Designing a minibinder against a DUF1541 domain-containing protein

This site on a DUF1541 domain-containing protein from Bacillaceae poses an awkward chemical problem. It is mostly polar, with a loop rich in lysine and histidine beside strands and turns that carry acidic side chains. Water already solvates such groups well, so a binder has to replace the interactions it displaces.

The target sequence is: MYKKLGLIGLAASISLVGCSEKSDSKAREETTMQDEHQHKEEHSGTEKVPADLQKAKHPHFKVGSEAIITSDHMEGMKGAQATVEGAYNTVAYVVSYKPTTGGKTVKNHKWVIQEEIKNAENETTEKGDKVILKANHMKGMKGAEATIVSAKETTVYMVSYTSKTSGEELKNHKWVTEDELEEIK

The starting binder, 65 residues in three helices, is: DFSFLDHLRELVRAGEIDDEEFAVFAGLALRSSQRLGRDGDPDAEEYLRRLQEIIAEFEARRAAQ

All structures and binding effects here are computed, and none has been measured.

In the starting model, binder helix 1 and the loop after it reach target H58, while helix 2 runs from target K57 across the strands to target E153 and E126. Each candidate is made from, and compared with, the best design so far, which I call the parent. Mutations are always in the binder.

1. L48->H and R61->A change two helix 3 residues that have no lasting contact with the target. The pair is predicted to be beneficial, and this candidate becomes the parent. Neither new residue engages the target, though the binder shifts its position. Direct contacts do not explain the gain.

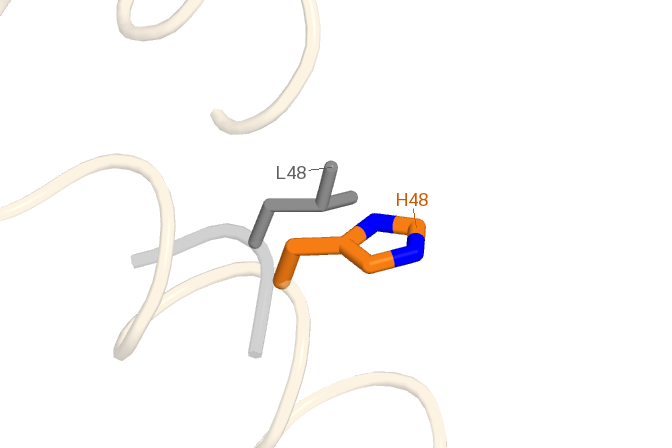
L48->H is shown with the old side chain gray and the new one orange; target residues, blue in these close-ups, are too distant to appear here. In every panel, a dashed line is a polar contact in that particular model; the discussion ignores those that don't recur across predictions.

2. G27->I, S32->Y and R35->H all fall in helix 2. G27 has no steady partner, S32 hydrogen-bonds to target E153, and R35 forms a salt bridge with that glutamate while resting against target A151. Together they are predicted to weaken binding greatly, and the binder can no longer be placed with confidence. Tyrosine may be too large for the serine's spot, and a short, mostly neutral histidine is probably a poor substitute for arginine beside a carboxylate.

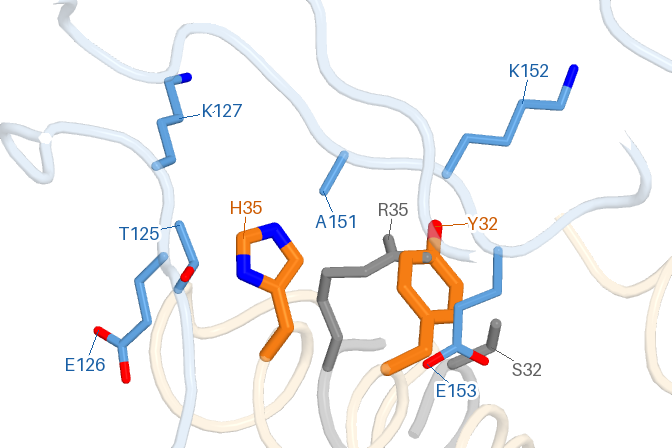
R35->H and S32->Y are shown with target E126, A151, K152 and E153.

3. D19->I replaces a helix 2 residue that stays clear of the target, and L28->K replaces a leucine lying against target N89, T90 and E153. The result is computed to be strongly unfavorable, with no reliable binding geometry. Leucine may suit this spot because it covers the carbon portions of polar side chains, where lysine would have to bury a charge. A cost from D19->I cannot be excluded.

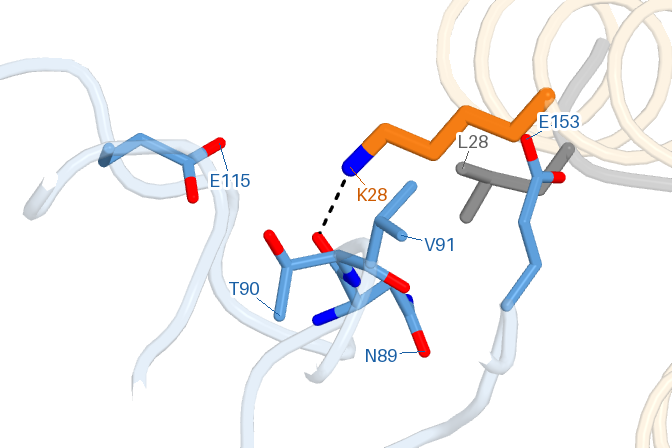
L28->K is shown among target N89, T90, V91 and E153.

4. Next come E16->R, in the loop after helix 1, and I55->V, in helix 3. E16 has a backbone hydrogen bond with target H58, and I55 has no persistent contact in this parent. The mutations are predicted to be highly deleterious, and the modelled placement is uncertain. A backbone bond needs no particular side chain, so the trouble may be the charge reversal near the target's lysine-rich loop.

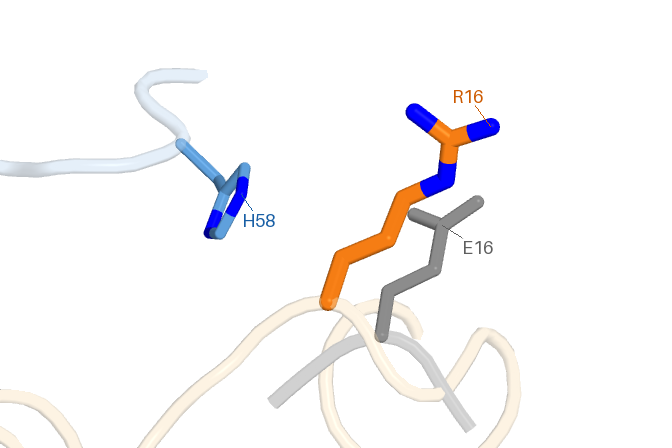
E16->R is shown beside target H58.

5. E16->L and L28->H alter the residue bonded through backbone to target H58 and the leucine covering target N89, T90 and E153. Binding is predicted to weaken sharply, and no dependable contacts can be assigned. As with lysine, a more polar residue at position 28 may fit poorly against the strands, but losing the acid at position 16 could matter too.

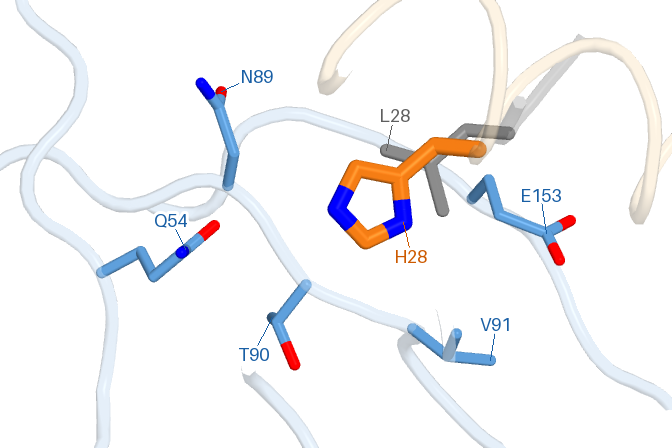
L28->H is shown with target Q54, N89, T90, V91 and E153.

6. V24->Y and G27->L enlarge two small helix 2 residues. V24 only grazes target N89, and G27 makes no regular contact. This candidate is computed to be very unfavorable and has no well-defined bound position. Crowding is a plausible cause, since bulky groups about a turn apart could hold the helix off the surface. That would also fit G27->I in candidate 2.

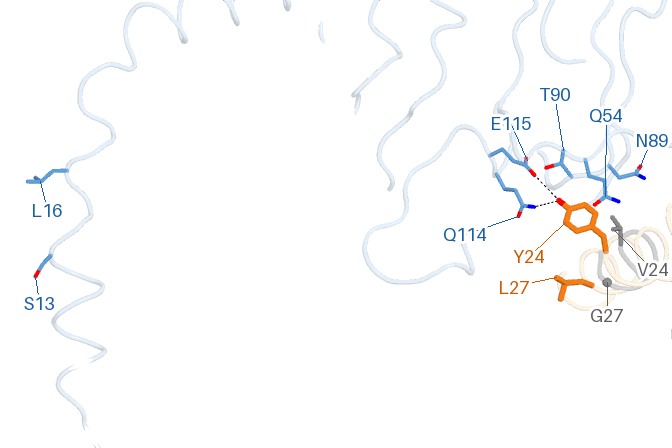
V24->Y and G27->L are shown near target Q54, N89, T90, Q114 and E115.

7. F4->H changes the helix 1 ring that sits against target T154, and D19->G changes a residue with no steady partner. The combination is predicted to be strongly deleterious, leaving the arrangement of the complex unresolved. Histidine offers less nonpolar surface than phenylalanine, and glycine tends to loosen a helix, so either could be responsible.

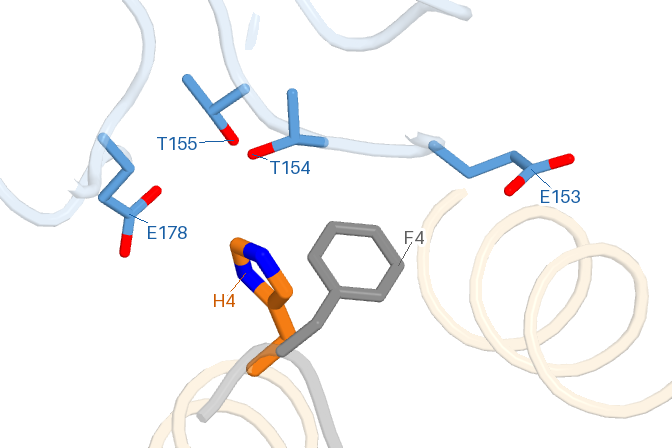
F4->H is shown with target E153, T154, T155 and E178.

8. Of the helix 2 mutations F22->Q, A23->L and S32->G, only the last affects a stable contact, the serine's hydrogen bond to target E153. The set is computed to be unfavorable, though less severely than candidate 7. The model offers no trustworthy placement. Glycine lacks the hydroxyl for that bond, which may explain the loss, although the other two mutations could disturb the binder's own packing.

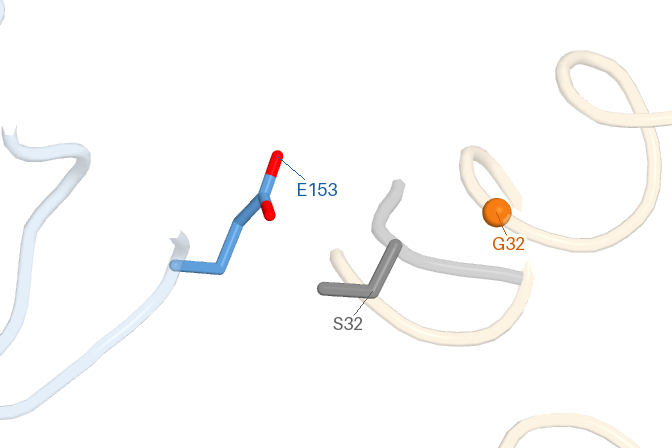
S32->G is shown beside target E153, with the variant laid onto the parent's pose.

9. E21->Y comes with A23->I. In helix 2, E21 lies against target K57 and H58 and hydrogen-bonds to both the backbone and side chain of H58, while A23 has no lasting contact. The pair is predicted to weaken binding substantially, and where the binder would sit is unclear. A large neutral ring probably cannot reproduce a carboxylate's fit against this basic loop.

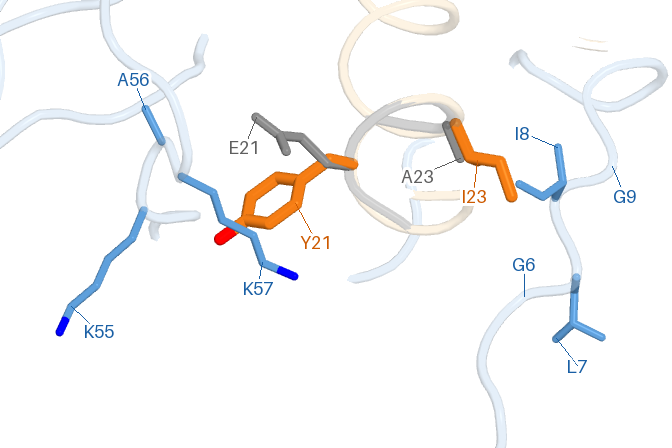
E21->Y and A23->I are laid onto the parent's pose near target L7, I8, K55, A56 and K57.

10. H7->L, E21->Q and R38->H each alter a polar contact. H7 in helix 1 hydrogen-bonds to the backbone of target H58, E21 engages target K57 and H58, and the loop residue R38 pairs with target E126. The effect is computed to be strongly unfavorable, with no convincing docked arrangement. Leucine has no side-chain hydrogen bonding, and the other two mutations largely remove charges, so the losses probably add up.

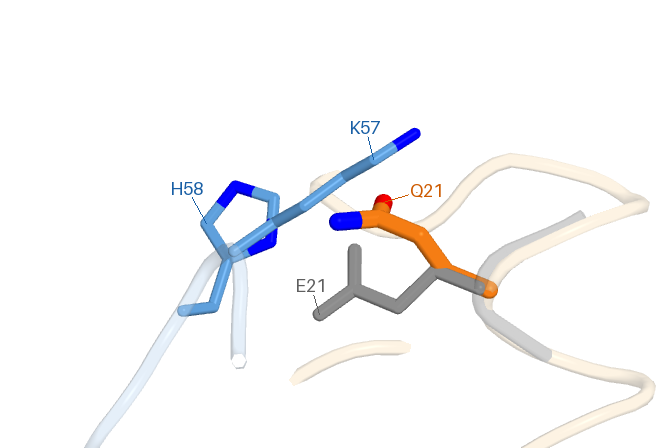
E21->Q is shown with target K57 and H58, the variant overlaid on the parent's pose.

11. F4->M and F25->R replace two phenylalanines, the first resting on target T154 and the second, in helix 2, just brushing target N89. This pair is predicted to strengthen binding greatly, and the candidate becomes the parent. In a shifted pose, R25 hydrogen-bonds to the backbone of target H58 and lies along target N89, M4 meets target E153, and binder E21 gains a hydrogen bond to the backbone of target K57. Arginine looks like the main contributor, since it offers both reach and hydrogen-bond donors, but neither mutation is tested alone.

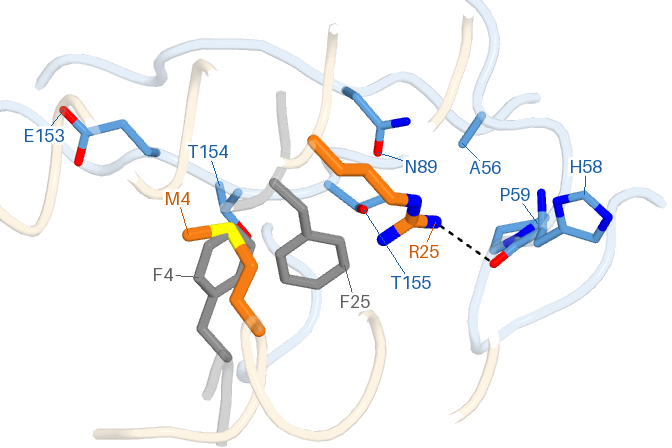
F25->R and F4->M are shown with target H58, P59, N89, E153 and T154.

12. A23->L and L30->V affect helix 2 residues that make no sustained contact with the target. They are predicted to be highly deleterious, and the binder's position becomes uncertain. The contacts give no explanation. Valine is a poorer helix former than leucine, and position 23 may have little spare room, but both ideas are guesses.

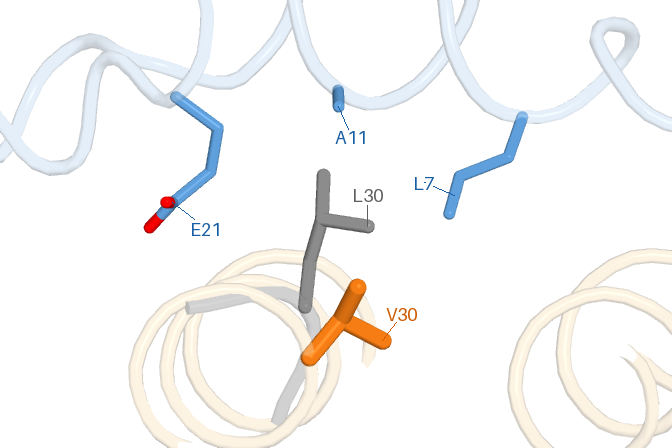
L30->V is laid onto the parent's pose near the target's L7, A11 and E21.

13. S3->T, M4->F and E10->R all lie in helix 1, where M4 touches target E153 and the other two have no steady partners. The trio is computed to be favorable and is carried forward as the new parent. The binder shifts, with T3 against target E178 and D179, F4 back on target T154, and R10 still free. Binder D1 gains a salt bridge to target K152, and binder H7 a hydrogen bond to the backbone of target H60. Binder E21 now touches target A56 but loses its hydrogen bonds to H58. Better seating of the start of helix 1 may outweigh that loss.

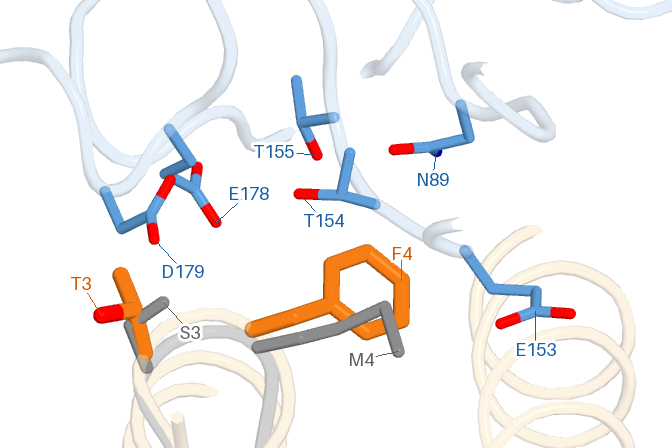
M4->F and S3->T are shown with target E153, T154, E178 and D179, the old binder laid onto the new pose.

14. D1->N, E20->I and E45->N remove three acids. D1 pairs with target K152 while sitting against the like-charged target D179, E20 in helix 2 pairs with target K57, and E45 in helix 3 has no regular contact. The mutations are predicted to weaken binding. The pose moves, and N1 and I20 only skim their former partners. Binder T3 trades packing on target D179 for a hydrogen bond, and binder E21 leaves target A56. The salt bridges seem to be worth more than any relief from repulsion.

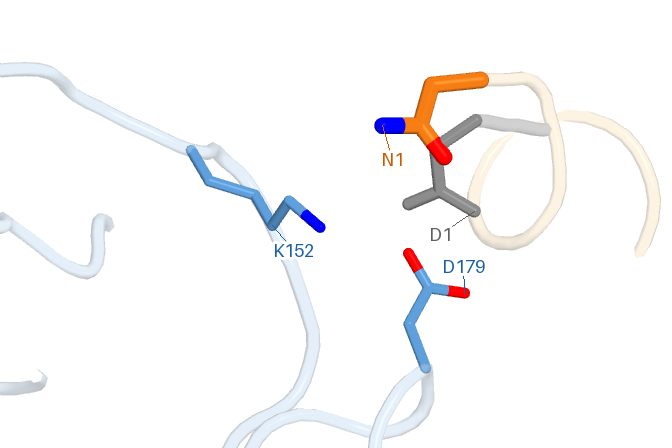
D1->N is shown with target K152 and D179.

15. E21->Y and R31->N change two well-connected helix 2 residues. E21 lies along target A56, K57 and H58, with hydrogen bonds to the K57 backbone and to target N89. R31 rests on target V91, forms a salt bridge with target E153, and hydrogen-bonds to the target's Y93, Q114 and T125 backbone. The outcome is computed to be very unfavorable, and no reliable pose emerges. Asparagine is uncharged and probably too short for that network, though E21->Y also appears in the unfavorable candidate 9.

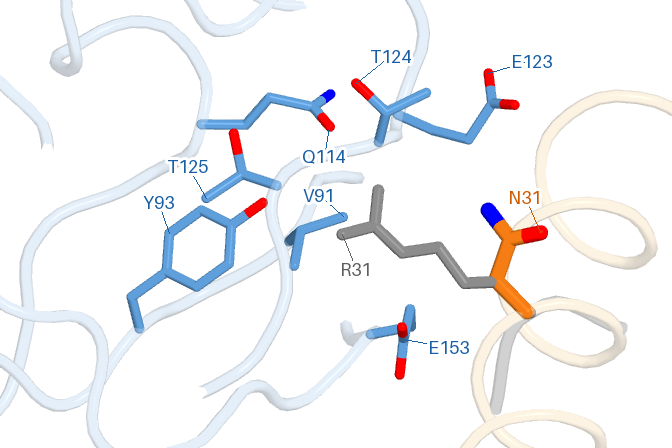
R31->N is overlaid on the parent's pose with target V91, Y93, Q114, T125 and E153.

16. L11->F enlarges a helix 1 leucine that touches target H58, and L28->A trims the one covering target N89, T90 and E153. This is predicted to weaken binding a great deal, and the binder lacks a settled position. Phenylalanine may crowd the target histidine, while alanine may leave a gap over the strands.

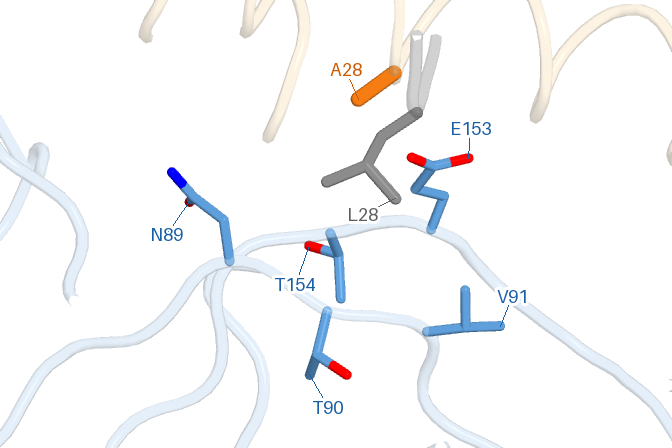
L28->A is shown with target N89, T90, V91, E153 and T154.

17. E16->S and E20->Y replace the glutamate with a backbone bond to target H58 and the glutamate paired with target K57. The pair is predicted to be strongly deleterious. In the shifted pose S16 keeps the backbone bond, while Y20 lies against target Q54 and hydrogen-bonds to it. That new contact apparently cannot make up for the lost salt bridge and the reduced negative charge beside the basic loop.

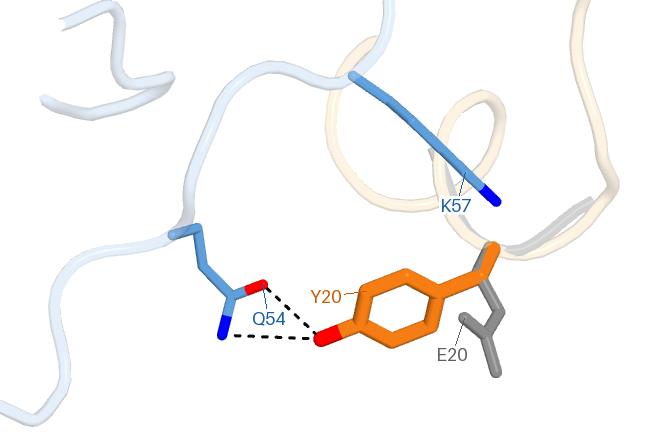
E20->Y is shown with target Q54 and K57.

18. D1->E lengthens the acid that meets target K152 and D179, and F4->L replaces the ring on target T154. The candidate is computed to be highly unfavorable. As the binder moves, E1 loses steady contact and L4 only brushes target E153. Binder T3 leaves target E178 and D179, and binder H7 loses its bond to the target H60 backbone. Charge and hydrophobic character are conserved, so this end of the binder appears sensitive to side-chain length and shape.

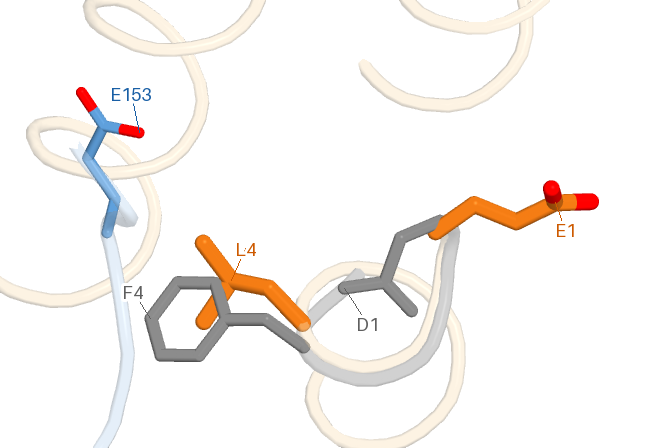
F4->L and D1->E are shown with target E153, the old binder laid onto the new pose.

The best design overall is candidate 13: DFTFLDHLRRLVRAGEIDDEEFAVRAGLALRSSQRLGRDGDPDAEEYHRRLQEIIAEFEAARAAQ

It differs from the start by S3->T, E10->R, F25->R, L48->H and R61->A. Together these are predicted to strengthen binding greatly, and the interface is modelled with confidence.

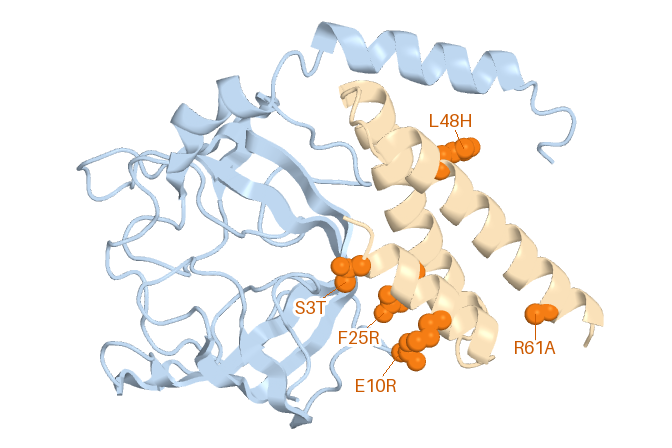
The final complex is shown with the target pale blue, the binder pale orange and the side chains that differ from the start as orange spheres.

At the target's K57 and H58 loop, the predictions favor acids alongside hydrogen-bond donors. Binder D18 and E20 pair with K57, E21 lies along the loop, E16 makes a backbone bond, and L11 covers H58. Binder H7 and R25 bond to the loop's backbone, and R25 arrives with the largest predicted gain.

Across the strands, the predictions favor a leucine at binder position 28, followed by long basic side chains and a small hydroxyl. Binder R31, S32 and R35 surround target E153, and binder R38 reaches target E126. At the binder's N-terminus, the preferred combination is aspartate at 1 for target K152, threonine at 3, and phenylalanine at 4 for target T154, although methionine at 4 also appears in an improved candidate.

Since every candidate carries several mutations, single-position rules remain inferences. With that caution, the predictions favor avoiding the loss of acids near target K57, shorter replacements for the interface arginines, polar or very small residues at 28, and extra bulk at 11, 23, 24, 27 or 32.